The binder in this story covered a mixed patch on aminopeptidase N from Gammaproteobacteria, where helices and neighboring loops set aromatic rings among acidic and basic side chains. It was a 63-residue helical minibinder, and a script generated each mutant from the best design so far, the incumbent. All structures and outcomes here were computed, and none was measured at the bench.

Target sequence: MQKKDKEKVFGGDWTEEQFREFMLVESYDGTDKDFISGIRAYRHMLPETFAQFVAQFKAEGHNLSAADLEGKTLVQTLASHAQGVEYAEILKAAGAQ

Starting binder: SYRAALRRLIRLLKKMDDPALQEIAEFLAEKADPEDEEVIDEIQLAMRILKKQGVDPEEFFNQ

Predicted starting complex, target first:
């Protein structure tokens, strides 16, 4: 189907605007907003979609190596989750850590 | 009533043809604590996206 350019937008049908909305967060406890955004994306995105998010996140100047209040980065946090290992690899490939 | 408003919001989000809103609905169906900062963040995000799509959810949490 030639009119399925959303499938060409990396398998999740997420738009650039939707990714940008996921980057707009509030921090209520002092946690780095970029960490909160990354965890939010992980909760909601398949790995292919997450790769698109990470590319845009980096391109827009956000911190791929953001850490929580305990100092654990996104990579470290996702690598500890059973389903998060692939997501952590996506972050590392983009330059995180 | 917070629980009733949340259930109406979840039902609305699940009807939307938007993968981001569908994911938010799934999160809120599992976590509902009004004092949980992640829950608050997800609700605010859903409200912002709905407003941009021309849906006015004011009655859910504007009180």
């Amino acid at each position: 189907m030639q009119k399925k350019d959303k499938e060409k937008v990396f398998g999740g049908d997420w738009t650039e605007e939707q990714f940008r909305e996921f980057m707009l967060v509030e921090s209520y406890d002092g946690t780095d907003k970029d960490f909160i955004s990354g965890i939010r994306a992980y909760r909601h995105m398949l790995p292919e979609t997450f790769a698109q998010f990470v590319a845009q996140f980096k391109a827009e100047g956000h911190n791929l190596s953001a850490a929580d209040l305990e100092g654990k980065t996104l990579v470290q946090t996702l690598a500890s989750h059973a389903q998060g290992v692939e997501y952590a690899e996506i972050l590392k490939a983009a330059g995180a850590q | 009533s917070y629980r009733a408003a949340l259930r109406r919001l979840i039902r609305l989000l699940k009807k939307m043809d938007d993968p981001a809103l569908q994911e938010i609905a799934e999160f809120l169906a599992e976590k509902a604590d009004p004092e949980d900062e992640e829950v608050i963040d997800e609700i605010q995000l859903a409200m912002r996206i709905l407003k941009k799509q021309g849906v006015d959810p004011e009655e859910f949490f504007n009180q």

In the starting model, the binder's second helix lay against target W14, F22, R43 and H44. Its third helix rested L45 on target E21, F22 and R40, amid salt bridges: binder E38, D41 and E42 paired with the target's arginines, and binder R48 and K52 with its glutamates.

## Mutant 1: E23L+E42D+L45F

In silico, E23L+E42D+L45F lowered affinity for the target. Binder E23 and E42 had both hydrogen-bonded to target H44. The swaps made one nonpolar and shortened the other, while enlarging the leucine beside target F22. No reliable pose emerged to show which mattered, and the starting design stayed.

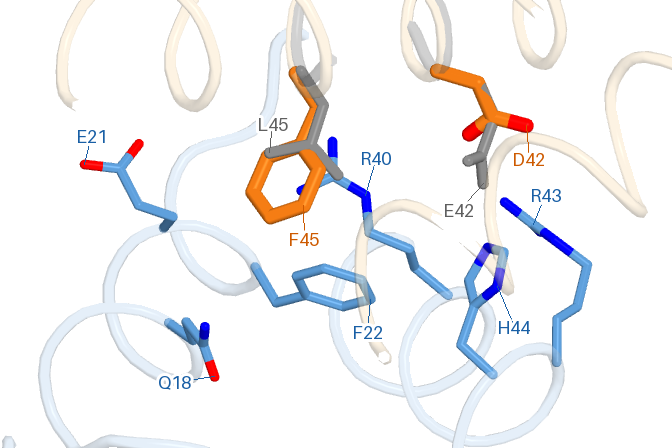
L45F and E42D overlaid on the earlier pose near target F22, R40 and H44, with old side chains gray, new ones orange and target residues blue. Throughout, dashed lines are the polar contacts of just the one model drawn; only those that persist from model to model count as bonds in the text.

## Mutant 2: E37M+Q44W+R48N

After E37M+Q44W+R48N, the binder showed a large loss in predicted affinity and could not be placed with confidence. Binder E37 had only grazed target Y28, but Q44 had hydrogen-bonded to it, and R48 had held target E21 by both charge and backbone. A short, neutral asparagine could not keep that salt bridge, one plausible cost.

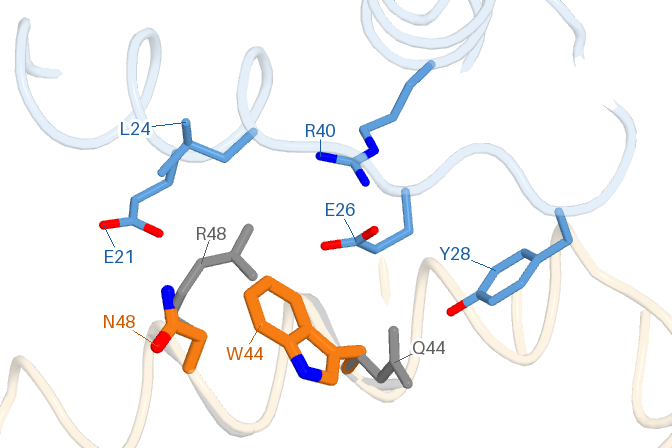
R48N and Q44W overlaid on the earlier pose near target E21, L24 and Y28.

## Mutant 3: E26R+E42D+L45F

The computed result for E26R+E42D+L45F was tighter binding, and this became the incumbent. Binder position 26 had no stable contact before or after. D42 kept the hydrogen bond to target H44 but gave up the salt bridge to R43, and binder A20 lost touch with target F22. F45 took over the leucine's contacts with target E21, F22 and R40, perhaps covering them more fully. The same E42D and L45F had appeared in the first mutant, so their companion swap evidently mattered.

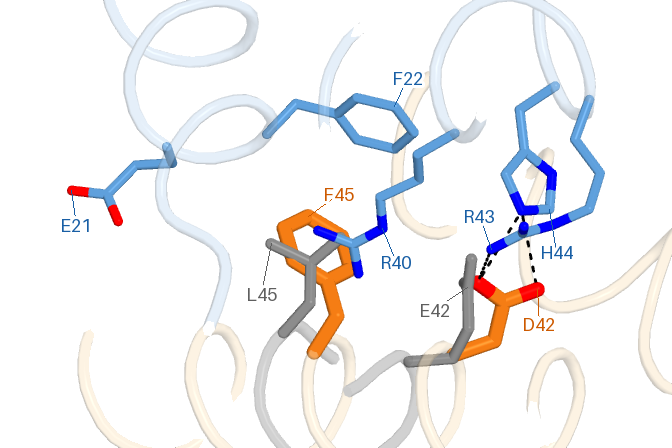
L45F and E42D beside target E21, F22, R40, R43 and H44.

## Mutant 4: F27N+E38Y+F45N

F27N+E38Y+F45N sharply weakened predicted binding, leaving no dependable pose. Binder F27 had leaned on target R43 and H44, E38 on R43, and F45 on the patch around F22. Trading both rings for small polar amides probably sacrificed buried surface, although the tyrosine may also have contributed.

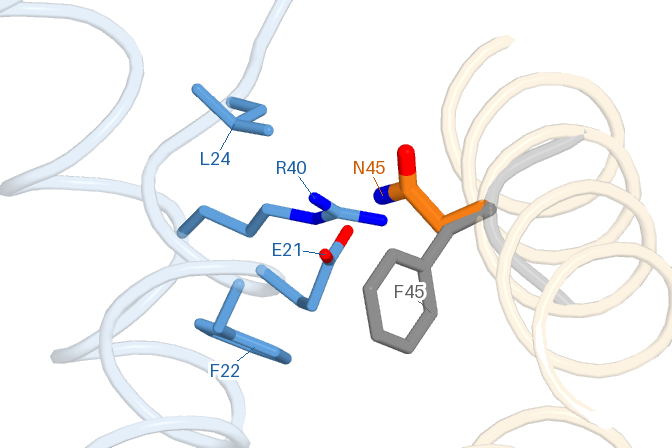
F45N overlaid on the earlier pose near target E21, F22 and R40.

## Mutant 5: P19G+E23L+E38Y

What P19G+E23L+E38Y did to modelled binding was reduce it greatly. Binder P19 had sat against target W14 and Q18, E23 against H44, and E38 against R43. Replacing rigid proline with flexible glycine may have loosened the start of the second helix, but the new placement was too uncertain to tell.

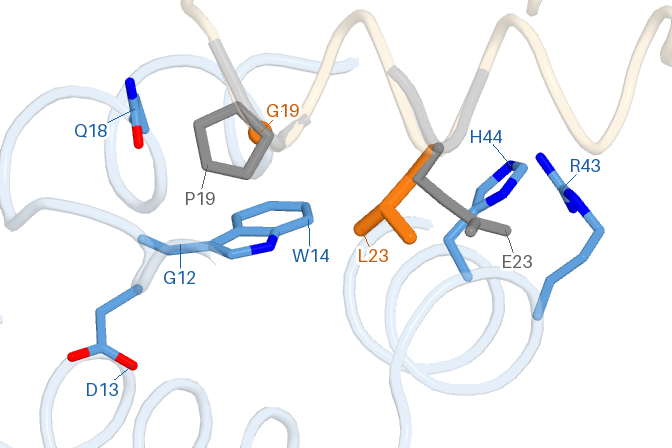
E23L and P19G overlaid on the earlier pose near target W14, Q18 and H44.

## Mutant 6: P19M+A20I+E38Y

The P19M+A20I+E38Y change badly hurt predicted binding, and no convincing complex formed. Binder P19 and A20 had both nestled against target W14, where larger side chains may have been awkward together. E38Y again removed an acid beside target R43, though it was never tested alone.

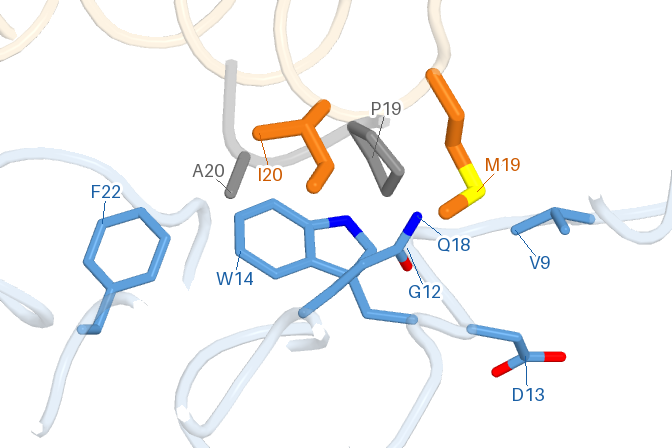
P19M and A20I beside target W14, Q18 and F22.

## Mutant 7: D18E+E38R+D42L

In silico, D18E+E38R+D42L lowered affinity and left the pose unresolved. Binder D18 had merely brushed target Q18, making the other swaps likelier causes. E38R put a positive charge where the binder had met target R43, and leucine could not replace the hydrogen bond from D42 to target H44.

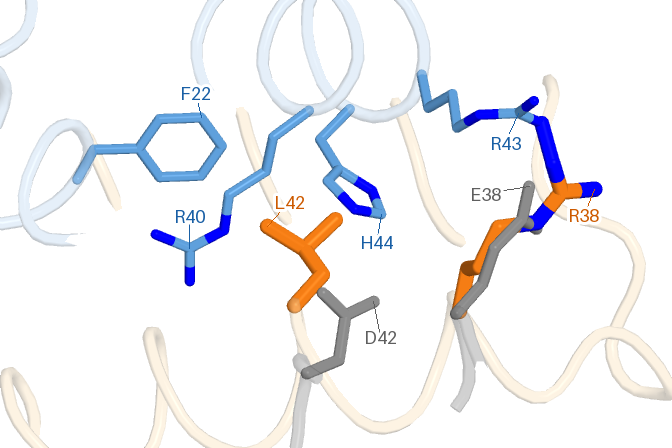
E38R and D42L beside target R40, R43 and H44.

## Mutant 8: D17N+P19E+E23P

After D17N+P19E+E23P, computed affinity fell far below the incumbent's, with no trustworthy pose. Binder D17 had made no lasting contact, whereas P19 had touched target W14 and Q18, and E23 had bonded to H44. Proline lacks a backbone amide hydrogen, so moving it from a helix's start into its body may have distorted the binding face.

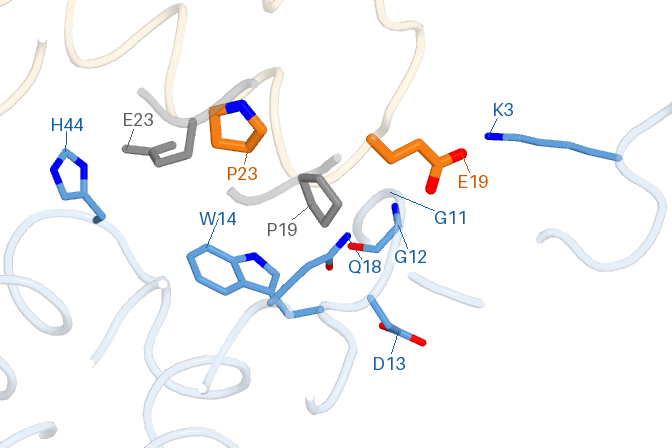
E23P and P19E overlaid on the earlier pose near target W14, Q18 and H44.

## Mutant 9: E38I+F45I+R48V

The calculation for E38I+F45I+R48V gave much weaker binding and no settled placement. Gone were the acid beside target R43, the ring against F22 and the arginine paired with E21. Isoleucine and valine branch close to the backbone, so they probably reached less far and suited the third helix less well.

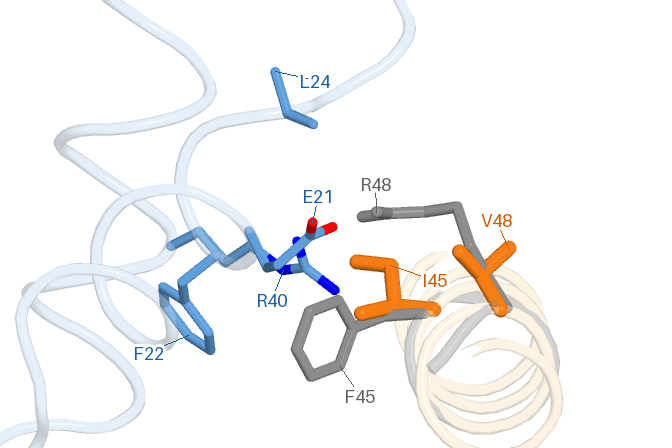
F45I and R48V overlaid on the earlier pose near target E21, F22 and R40.

## Mutant 10: A20Y+F45I+R48E

A20Y+F45I+R48E greatly weakened modelled binding. It put a bulky ring where alanine had met target W14, removed the ring beside target F22, and reversed the charge facing target E21. Without a credible pose, these effects could not be separated.

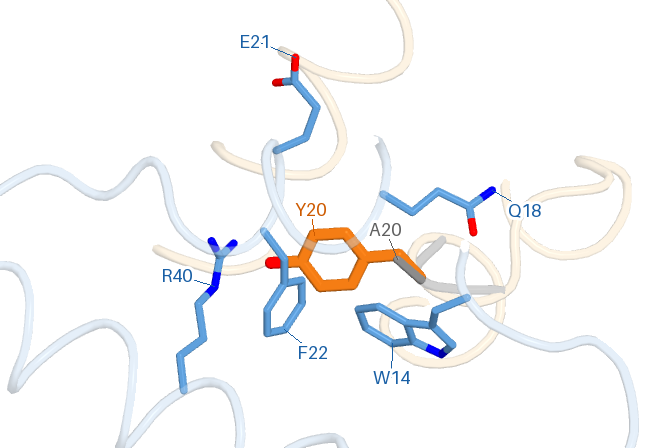
A20Y overlaid on the earlier pose near target W14, Q18 and F22.

## Mutant 11: E23L+Q44R+R48E

What E23L+Q44R+R48E did to predicted binding was improve it greatly, making this the incumbent. The binder shifted on the target. L23 gave up the glutamate's hydrogen bond and settled among target F10, W14 and H44, an aromatic cluster well suited to leucine. Binder R44 lay against target Y28, which glutamine had only skimmed. E48 left target E21 for a salt bridge with R40 and a hydrogen bond to the backbone of target E26, despite that residue's like charge.

Elsewhere, binder F45 gained target H44, A20 moved from W14 to E21, and K52 lost its bridge to E21. Both E23L and R48E had featured in losing mutants, suggesting that their value depended on this combination and its new pose.

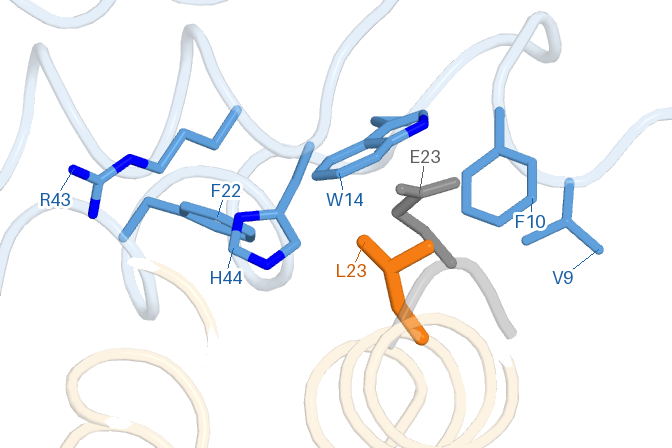
E23L beside target V9, F10, W14 and H44.

## Mutant 12: Y2M+A32P+Q53K

The Y2M+A32P+Q53K change was about neutral for predicted binding and was not kept. Binder positions 2 and 32 had no regular contact with the target in either form, and Q53K lost only a glancing touch on target E21.

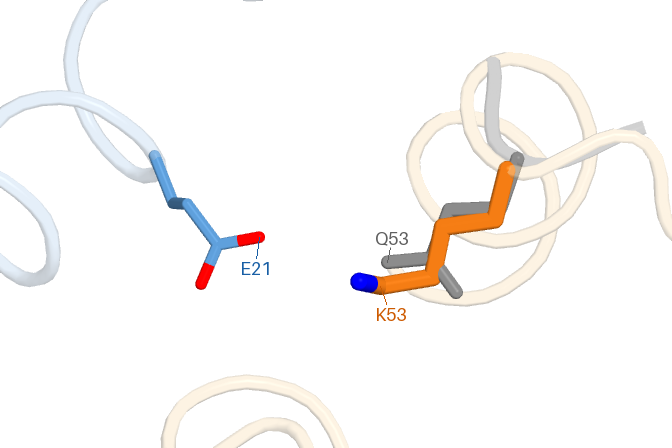
Q53K shown with target E21.

## Mutant 13: E37R+R44V+E48N

In silico, E37R+R44V+E48N lowered affinity steeply, and the pose became uncertain. Valine offered less reach toward target Y28, and asparagine lacked the charge that had paired binder E48 with target R40. E37R also introduced a positive charge near target R43, so any of the swaps could have contributed.

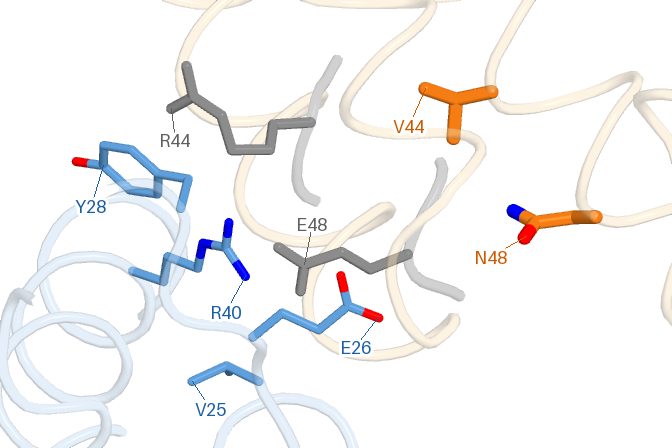
E48N and R44V overlaid on the earlier pose near target E26, Y28 and R40.

## Mutant 14: F27L+F45L+K52H

After F27L+F45L+K52H, the binder showed a large loss in expected affinity. L45 still touched target F22 and R40 but no longer E21 or H44, while L27 lost target R43 and scarcely reached H44. H52 rested on target L24 without the lysine's backbone hydrogen bond, and binder E48 lost its bond to target E26. New contacts, including a salt bridge from binder D42 to target R43, apparently did not compensate.

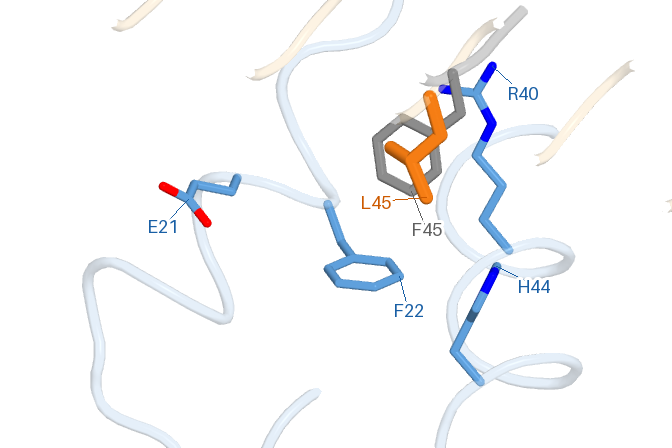
F45L beside target E21, F22, R40 and H44.

## Mutant 15: R26E+R44F+F45T

Computed binding for R26E+R44F+F45T was far weaker, with no clear docking position. Binder R26 had hardly touched target F10, and R44 had lain on Y28. Small, polar threonine probably could not cover the surface beneath F45, in keeping with the other losses that involved removing this ring.

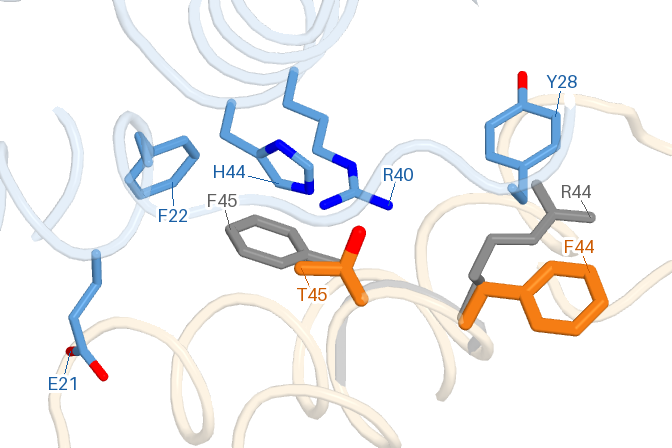
F45T and R44F overlaid on the earlier pose near target F22, Y28 and R40.

## Mutant 16: D18V+F27Y+R44F

D18V+F27Y+R44F severely weakened predicted binding and gave no firm pose. Removing binder D18 from beside the like-charged target E21 looked harmless, as did offering a ring to target Y28, and F27Y added only a hydroxyl near target R43 and H44. The old contacts did not explain this loss.

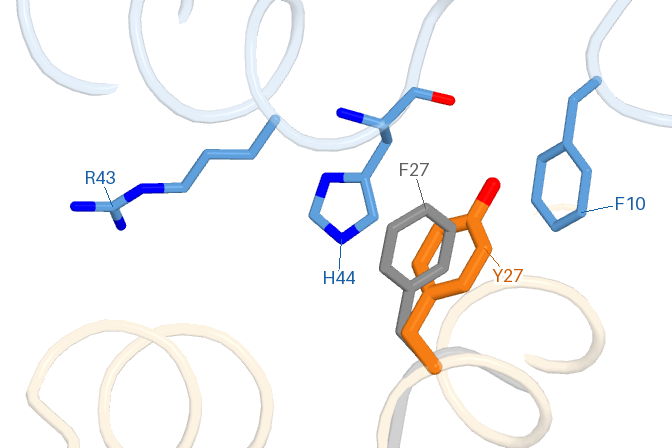
F27Y overlaid on the earlier pose near target F10, R43 and H44.

## Mutant 17: F27M+D41E+D42Y

What F27M+D41E+D42Y did to computed binding was cut it sharply, leaving the placement in doubt. Binder D41 had bridged target R40 and R43, while D42 had bonded to target H44, which F27 also touched. Lengthening one acid and replacing the other with a bulky ring may have upset this polar network.

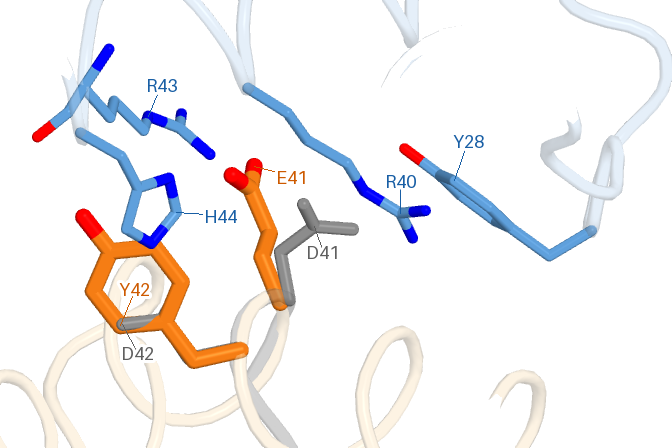
D41E and D42Y overlaid on the earlier pose near target R40, R43 and H44.

## Mutant 18: A20V+F27A+Q53K

The A20V+F27A+Q53K change helped predicted binding and was carried forward. Where alanine had touched only target E21, binder V20 also reached Q18 and F22, a plausible source of the gain. A27 surrendered most of the ring's contacts, so that ring was dispensable here, and K53 stayed peripheral. Binder L23 gained target V9 and D42 paired with target R43, although P19 left target Q18 and K52 lost its backbone bond to L24.

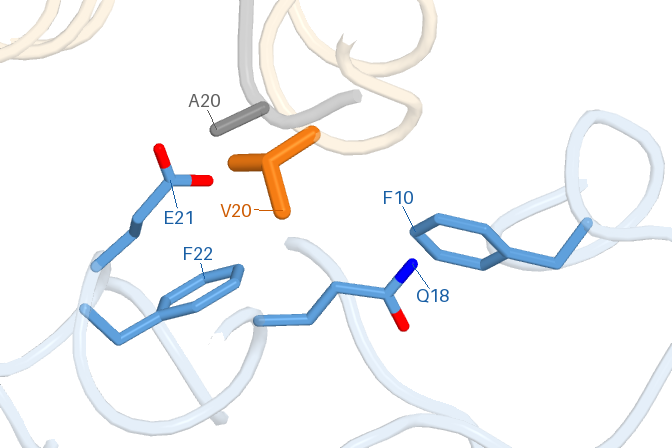
A20V beside target Q18, E21 and F22.

## Mutant 19: L23E+F45I+E48R

In silico, L23E+F45I+E48R greatly lowered affinity, and the pose shifted. Binder E23 recovered its hydrogen bond to target H44 but abandoned V9, F10 and W14. I45 held only target F22, while R48 rested on target L24 without the glutamate's links to E26 and R40. Both nonpolar packing and charge pairing seemed to suffer.

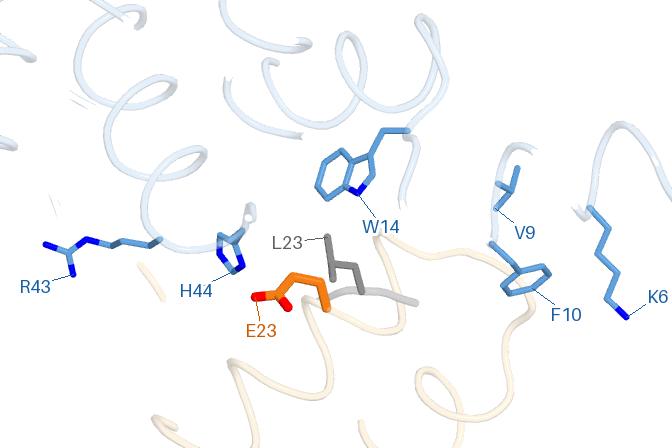
L23E beside target V9, F10, W14 and H44.

## What this target wants

The best design was mutant 18, with far better predicted binding than the start and a confidently modelled interface. It carried A20V+E23L+E26R+F27A+E42D+Q44R+L45F+R48E+Q53K.

Final binder: SYRAALRRLIRLLKKMDDPVLQLIARALAEKADPEDEEVIDDIRFAMEILKKKGVDPEEFFNQ

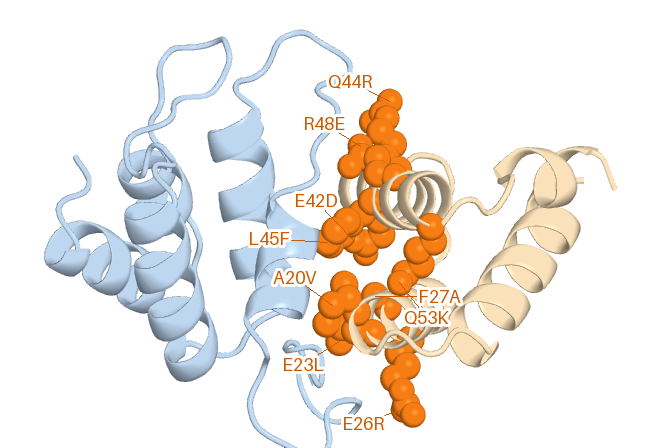
The final complex, with the target pale blue, the binder pale orange and side chains that differ from the start as orange spheres.

The predictions favored a nonpolar center on the binder: phenylalanine at 45 across target E21, F22, R40 and H44, leucine at 23 among target V9, F10, W14 and H44, and a modest valine at 20. Around it, they favored acids at binder 38, 41, 42 and 48 facing target R40, R43 and H44, with arginine at 44 against target Y28.

They disfavored combinations that shrank binder F45, replaced P19, put proline at 23 or removed the acids at 38 and 42. Because the swaps came in groups, these preferences were inferences, and a side chain that lost in one combination sometimes belonged to a better design in another.